User: A tryptophan sits among the charged and nonpolar side chains of a site on an ORF6C domain-containing protein from an unclassified Clostridium.

The target, possibly one domain of that protein: MSLIREAVEEIYSHIKRKTFKIFGEIRTAAYVKFCRDVQFDIDSQIKREYGVSSFWEFETEDLADVHDFIDCYTLTRYLDEKIRKEK

The starting minibinder, 93 residues long: NELIELFRELIEKDKRLLRRLQRRLKRAKRRRKAAKKAVAAGGTAASKKELARIEIRVEEIEMKIEETREFIADNLEALFEARQEEREEEAEQ

Backbone model:
Amino acid sequence: MSLIREAVEEIYSHIKRKTFKIFGEIRTAAYVKFCRDVQFDIDSQIKREYGVSSFWEFETEDLADVHDFIDCYTLTRYLDEKIRKEK
Amino acid sequence: NELIELFRELIEKDKRLLRRLQRRLKRAKRRRKAAKKAVAAGGTAASKKELARIEIRVEEIEMKIEETREFIADNLEALFEARQEEREEEAEQ
């Protein structure tokens, strides 16, 4: 596994952990219905923020900023409303 | 139980995604084989750049397949736990 692949895997792992924190509990209808949408939204916002089409475009010095961006992610109004309605 | 059915649906959707990704990987590997032949036959800067792009594409698809398999495994575990809770609740009634 190359160093670049390992760095990209860590970004996706962080997205997964952030998604779990947003839902809190995975054995819910909200999680099952919307977990992929949240993951996709975080992925998309990173790509828009940094102007990349793939995480493979990041350089080593970018990685700390990307991880900080994931930590600061909050749900869009649309996703927040959808997830709350499933409760 | 509605939650159990939702997990089954999610797992089935990811299994379908996995099959699509596996087909995409097969096509990408065929393109890689052709690109390697082109570089071997007369390696231009353009042909070497094209091979590099395809190698990244193959890696991206392989990583997505691994993520999808892990997601399926995690959700199968959650489904098992939900079924066990339902069984325990039925035994208490």

How do they meet?

Reply: That tryptophan, target W56, lies against binder helix 2, which runs on past target Y12 and R36 to R27. Binder helix 1 covers the area around target V32. These structures and all the binding outcomes are predictions, with no affinity measurements behind them.

User: Each trial alters the parent sequence, meaning the best binder so far. Binder L3 rests on target R27 and T28, F7 on target R27 and V32, and E85 forms a salt bridge with that arginine. Is L3K/F7M/E85D likely to strengthen binding?

Reply: No, it probably weakens it greatly. The binder has no reliable placement, and this trial alone cannot say which substitution is responsible.

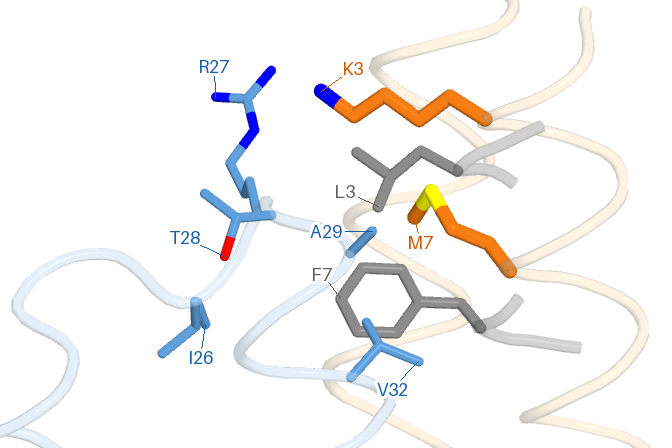
F7M and L3K near target R27, T28 and V32, with old side chains gray, new ones orange and target residues blue. Each close-up shows one of several predicted models, with close polar atoms joined by dashes; a bond that most other predictions lack is treated as absent in the text.

User: Does L3K alone, replacing the leucine against target R27 and T28, make a better binder?

Reply: No, it is predicted to be a far poorer binder. This substitution is enough to leave the pose uncertain, perhaps because it trades nonpolar packing for a positive charge beside an arginine.

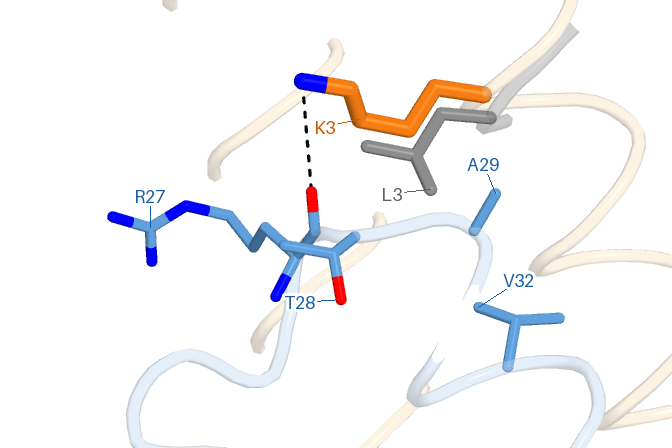
L3K beside target R27, T28, A29 and V32.

User: Binder L10 contacts target V32, and E85 pairs with target R27. Does L10A/E85F raise, lower or preserve binding?

Reply: It lowers predicted binding. A10 hardly reaches the valine, F85 finds no stable partner, and binder E67 loses its salt bridge to target R36. Reduced packing and lost charge pairing may both contribute.

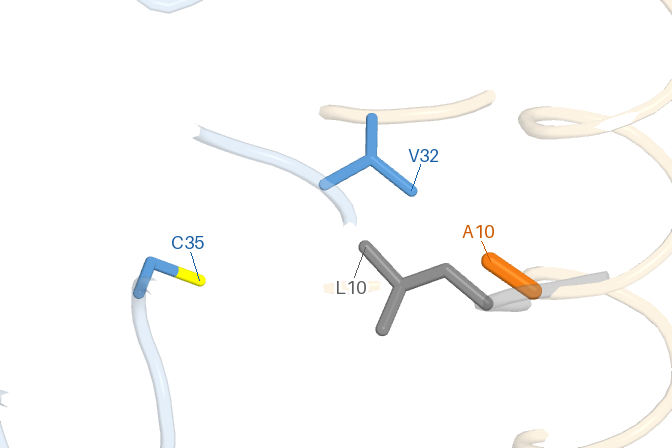
L10A with target V32 and C35.

User: Binder L3, E81 and E85 all meet target R27. What would you expect from L3M/E81D/E85Y?

Reply: Probably weaker binding. M3 lies on target T28 and A29, the shorter D81 only grazes the arginine, and Y85 holds no contact. Binder E67's bridge also goes. Leaving target R27 poorly engaged is a plausible cause.

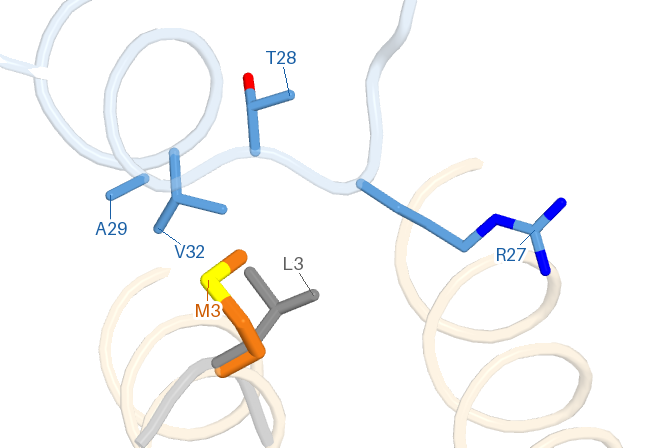
L3M alongside target R27, T28, A29 and V32.

User: Binder F71, in helix 2, lies against target C35 and R36. How would you describe the impact of F71L?

Reply: Negative, most likely. Leucine keeps target R36 but loses C35, and binder E67's bridge disappears. The broad ring probably fills space that leucine cannot.

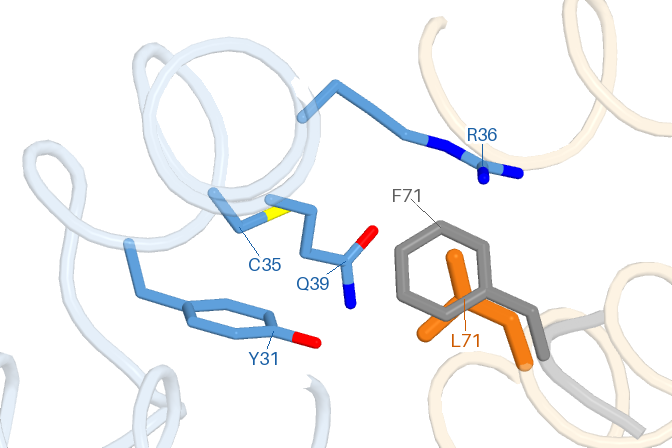
F71L among target Y31, C35, R36 and Q39.

User: Binder E62, also in helix 2, only brushes target R5. Is E62M likely to strengthen binding?

Reply: No, it is probably neutral, and the parent sequence stays. M62 is just as peripheral, which may explain why the charge matters little. Binder M63 loses contact with target R5 at no evident cost.

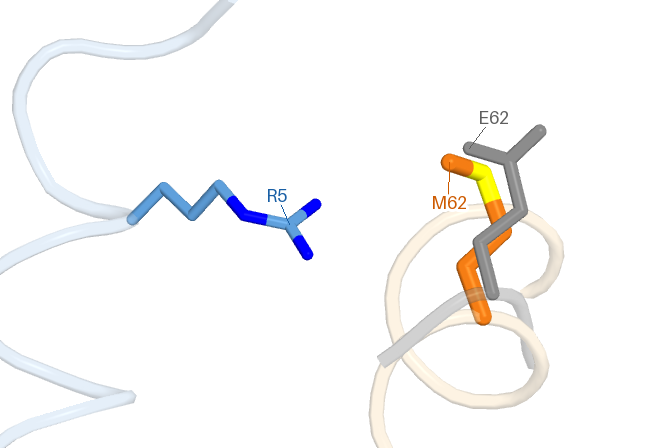
E62M near target R5.

User: Binder L3 meets target R27 and T28, I56 meets target W56, and E67 pairs with target R36. Is L3W/I56V/E67N a better binder than the parent sequence?

Reply: No, it is expected to be poorer. W3 keeps only the arginine, V56 still meets the tryptophan, and N67 exchanges the salt bridge for a faint touch on target Y12. The losses at binder positions 3 and 67 are suspects, though neither is isolated.

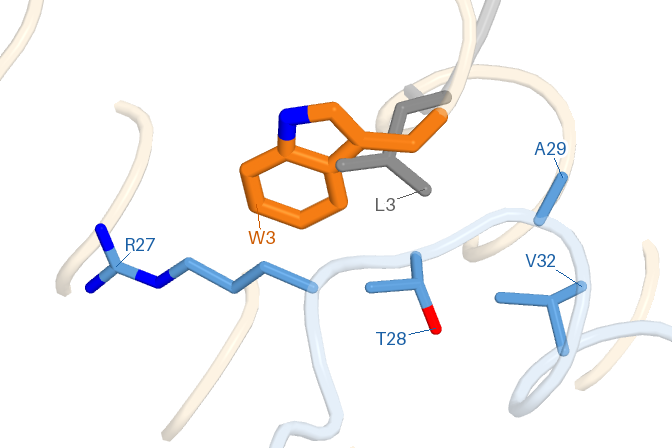
L3W with target R27, T28, A29 and V32.

User: Along helix 2, E70 grazes target K16, A78 grazes target I26 and R27, and E85 bridges to that arginine. Does E70D/A78S/E85K raise, lower or preserve binding?

Reply: It is predicted to lower it. D70 and K85 have no lasting contacts, and S78 just brushes target I26. Reversing a charge that complements target R27 may explain part of the loss.

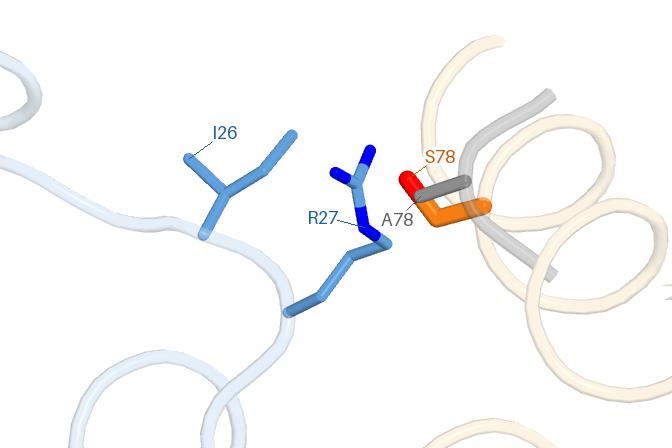
A78S beside target I26 and R27.

User: Binder E60 hydrogen-bonds to target S54 and rests on target W56, while A78 skims target I26 and R27. What would you expect E60D/A78Q to do?

Reply: Probably strengthen binding, so both substitutions enter the parent sequence. D60 now hydrogen-bonds to the tryptophan while still lying against it, and Q78 reaches target I26. The shorter acid may fit better and the longer glutamine may fill a gap, but their shares cannot be separated.

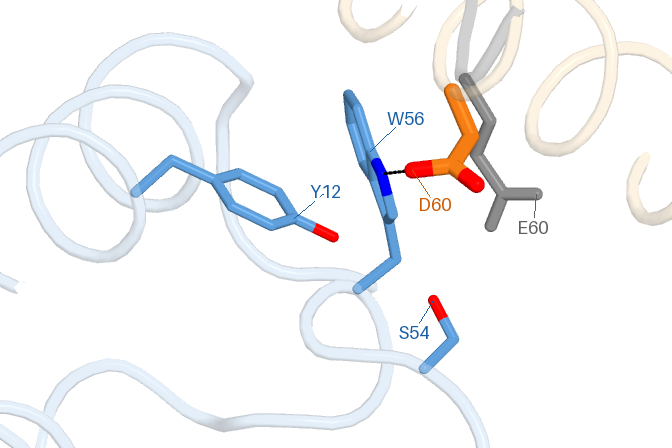
E60D with target Y12, S54 and W56.

User: Binder F71 covers target C35 and R36, and E85 pairs with target R27. What is the impact of F71M/E85Q?

Reply: Strongly negative, most likely. M71 loses the cysteine, Q85 makes a hydrogen bond in place of the salt bridge, and binder D60 loses its hydrogen bond to target W56. Removing both the ring and the charge may compound the cost.

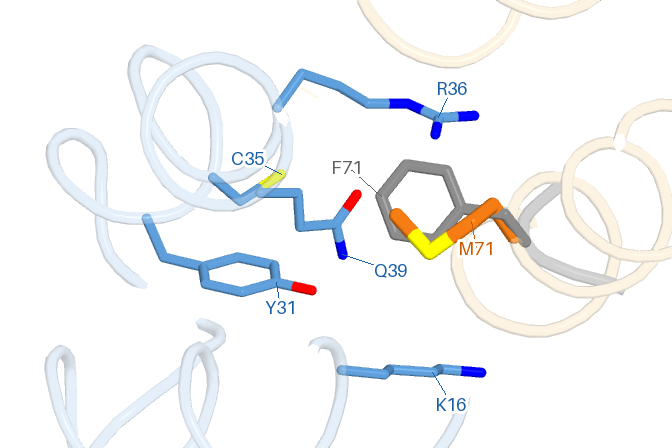
F71M amid target K16, Y31, C35, R36 and Q39.

User: Binder L17, in helix 1, scarcely reaches target R36, which F71 contacts along with target C35. Is L17K/F71M likely to strengthen binding?

Reply: No, it probably weakens it. K17 has no stable partner, and M71 again misses the cysteine. Binder L10 gains contact with target R36, but E67 loses its bridge and M63 leaves target W56. Methionine, like leucine, seems a poor substitute for the ring.

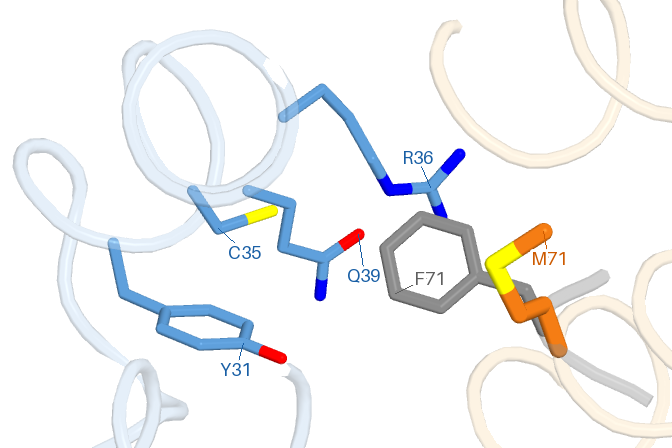
F71M facing target Y31, C35, R36 and Q39.

User: Binder D60 both touches and hydrogen-bonds to target W56. Is the D60I version a better binder?

Reply: No, it is a poorer one in the predictions. Isoleucine keeps the packing, but its side chain cannot hydrogen-bond, which suggests that the polar interaction matters here.

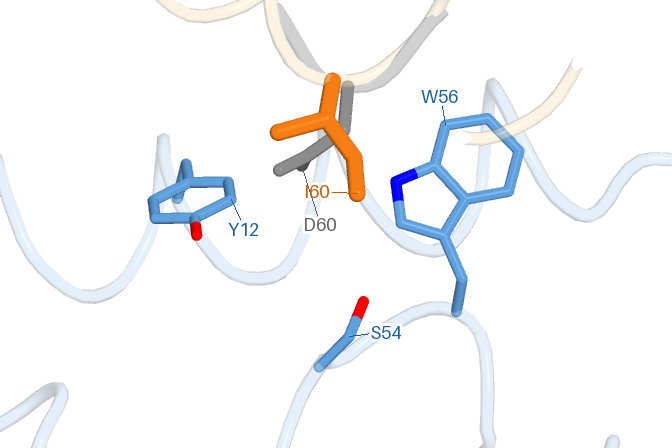
D60I near target Y12, S54 and W56.

User: In the parent sequence, L10 contacts target V32 and C35, and both E81 and E85 form salt bridges with target R27. Does L10F/E81Y/E85Y raise, lower or preserve binding?

Reply: It sharply lowers predicted binding. Neither tyrosine holds the arginine, and F10 lies on target V32 and K33. Elsewhere, binder D60 and M63 stop packing against target W56 and E67's bridge breaks, although D60 gains a hydrogen bond to target S54 and F71 reaches target Q39. Lost charge pairing and added bulk may together disturb the fit.

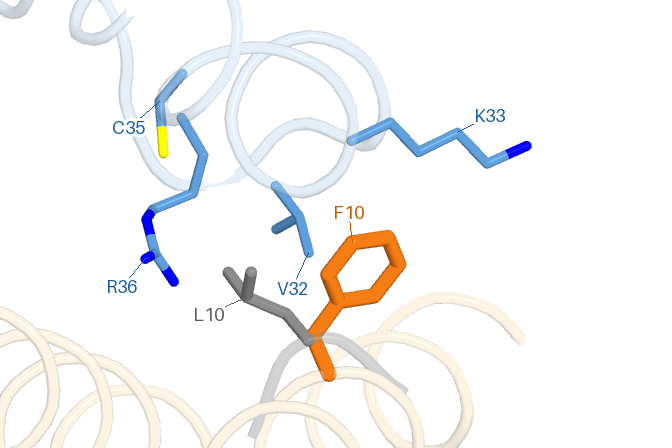
L10F with target V32, K33, C35 and R36.

User: Binder L6, in helix 1, nestles among target A29, V32 and K33, and D60 bonds to target W56. What would you expect from L6A/D60I?

Reply: Probably much weaker binding. A6 retains only the valine, and I60 again lacks the hydrogen bond. The drop exceeds that for D60I alone, suggesting that leucine's reach matters at position 6.

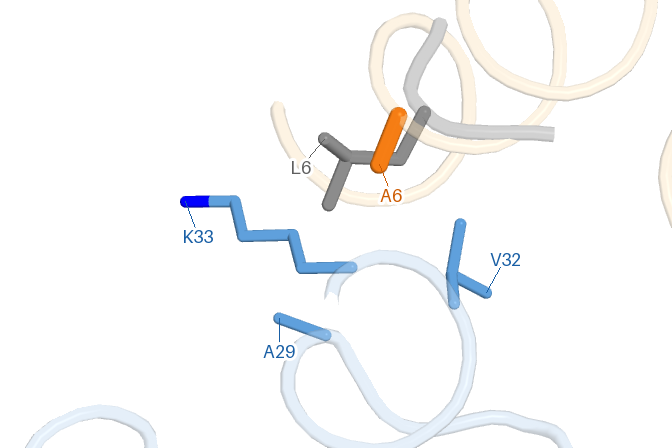
L6A beside target A29, V32 and K33.

User: Binder L17 has only a glancing contact with target R36. How would you describe the impact of L17R?

Reply: Positive, most likely, and it joins the parent sequence. R17 lies against target F40, though near the like charge of target R36. Binder E66 also approaches the like charge of target E9, and M63 leaves target W56. Arginine's flat, charged end suits aromatic rings, which may outweigh those costs. Lysine, tried earlier alongside F71M, makes no such contact.

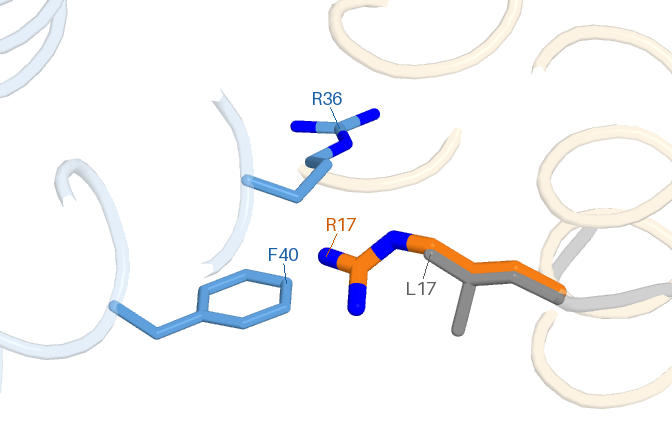
L17R with target R36 and F40.

User: Binder L3 sits on target R27 and T28, and M63 on target V8, E9 and Y12. Is L3E/M63E likely to strengthen binding?

Reply: No, it probably weakens it. The binder adopts a different pose, with neither glutamate steadily engaged. Both positions seem to prefer nonpolar side chains, and target E9 could repel an acid at binder position 63.

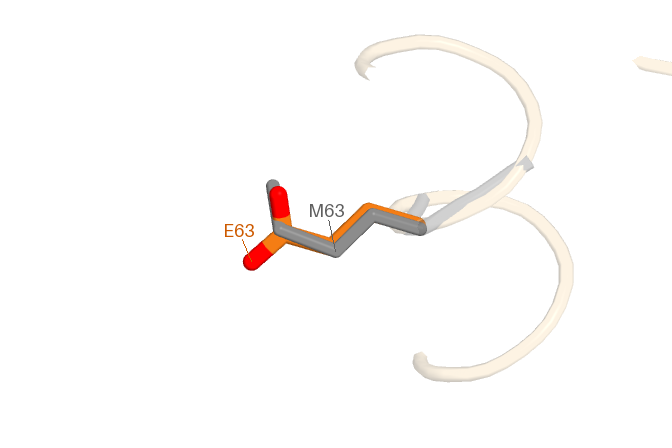
M63E with the parent binder laid onto the variant's pose, where no target residue is near enough to draw.

User: In helix 1, F7 contacts target R27 and V32, and D14 forms a salt bridge with target R36. Does F7K/D14Y make a better binder?

Reply: No, it is predicted to be far poorer. No dependable pose emerges, so new contacts cannot be assigned. Placing lysine near one arginine while removing another's acidic partner could be the reason.

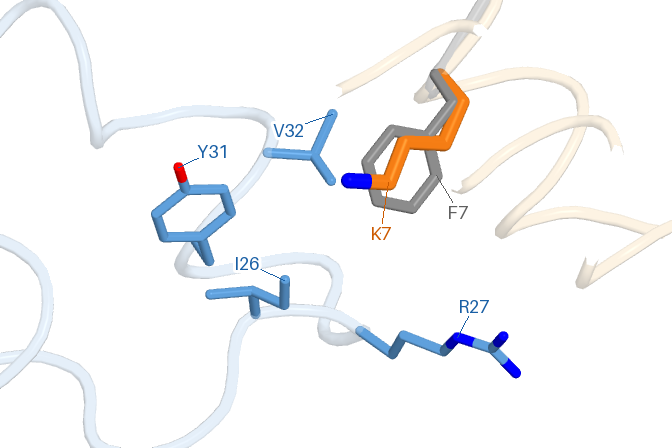
F7K, with the variant laid onto the parent's pose, near target I26, R27, Y31 and V32.

User: Binder D14 and E67 both pair with target R36, while Q78 rests on target I26 and hydrogen-bonds to target R27. Does D14E/E67L/Q78L raise, lower or preserve binding?

Reply: It raises predicted binding, and all three substitutions are carried forward. E14 keeps the salt bridge and adds packing against target R36, L67 settles on target Y12, and L78 keeps target I26 without the hydrogen bond. Binder E59 regains a bridge to target R5, and M63 returns to target W56. The longer acid may satisfy target R36 while the leucines cover nonpolar surface, but no single substitution can take the credit.

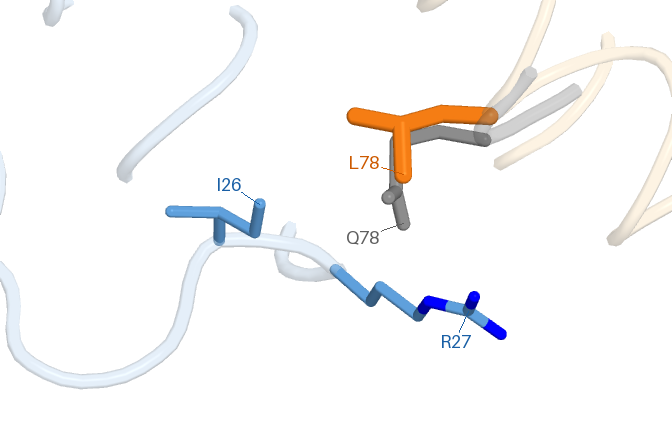
Q78L beside target I26 and R27.

User: Binder L6 touches target A29, V32 and K33, L10 shares that valine, and M63 spans target R5, V8, E9, Y12 and W56. What is the impact of L6W/L10Y/M63H?

Reply: Strongly negative, most likely. The binder cannot be placed with confidence. Rigid rings may fit badly where leucine and methionine sit, though there are no contacts to confirm this.

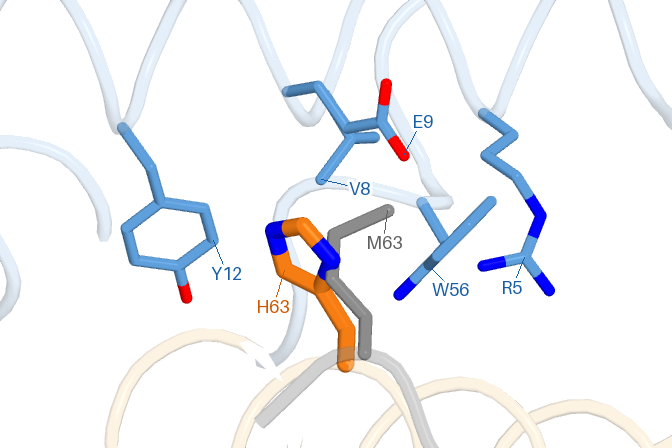
M63H among target R5, V8, E9, Y12 and W56.

User: Which design comes out best overall?

Reply: The one carrying D14E/L17R/E60D/E67L/A78L. It is predicted to bind far better than the start, with a confidently modelled interface.

Its sequence: NELIELFRELIEKEKRRLRRLQRRLKRAKRRRKAAKKAVAAGGTAASKKELARIEIRVEDIEMKIELTREFIADNLELLFEARQEEREEEAEQ

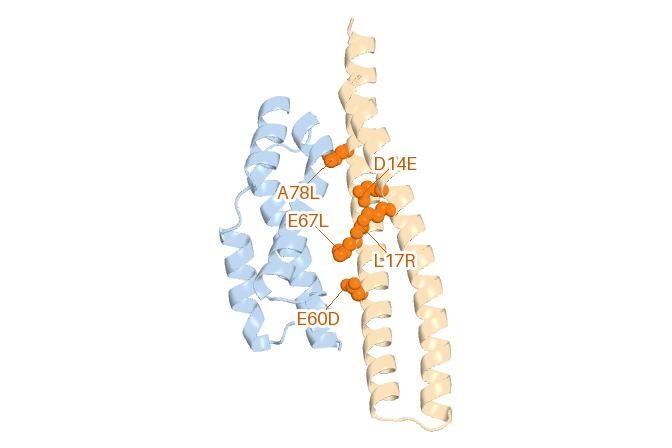
The final complex, with the target pale blue, the binder pale orange and side chains that differ from the start as orange spheres.

User: What does this target want from a binder?

Reply: On binder helix 1, the predictions favor nonpolar L3, L6, F7 and L10 over the surface around target V32, an acid at 14 for target R36, and arginine at 17 against target F40.

On helix 2, they favor a hydrogen-bonding aspartate at 60 for target W56, methionine at 63 and leucine at 67 around target Y12, phenylalanine at 71 for target C35, and a side chain at 78 long enough to reach target I26. Glutamates at 81 and 85 complement target R27. Single substitutions support the choices at binder positions 3, 17, 60 and 71, while the rest are inferred from combined changes.

The predictions argue against putting charges at binder positions 3, 7 or 63, shrinking the leucines at 6 and 10 or swapping them for rings, removing the ring at 71, and giving up the acids that face target R27.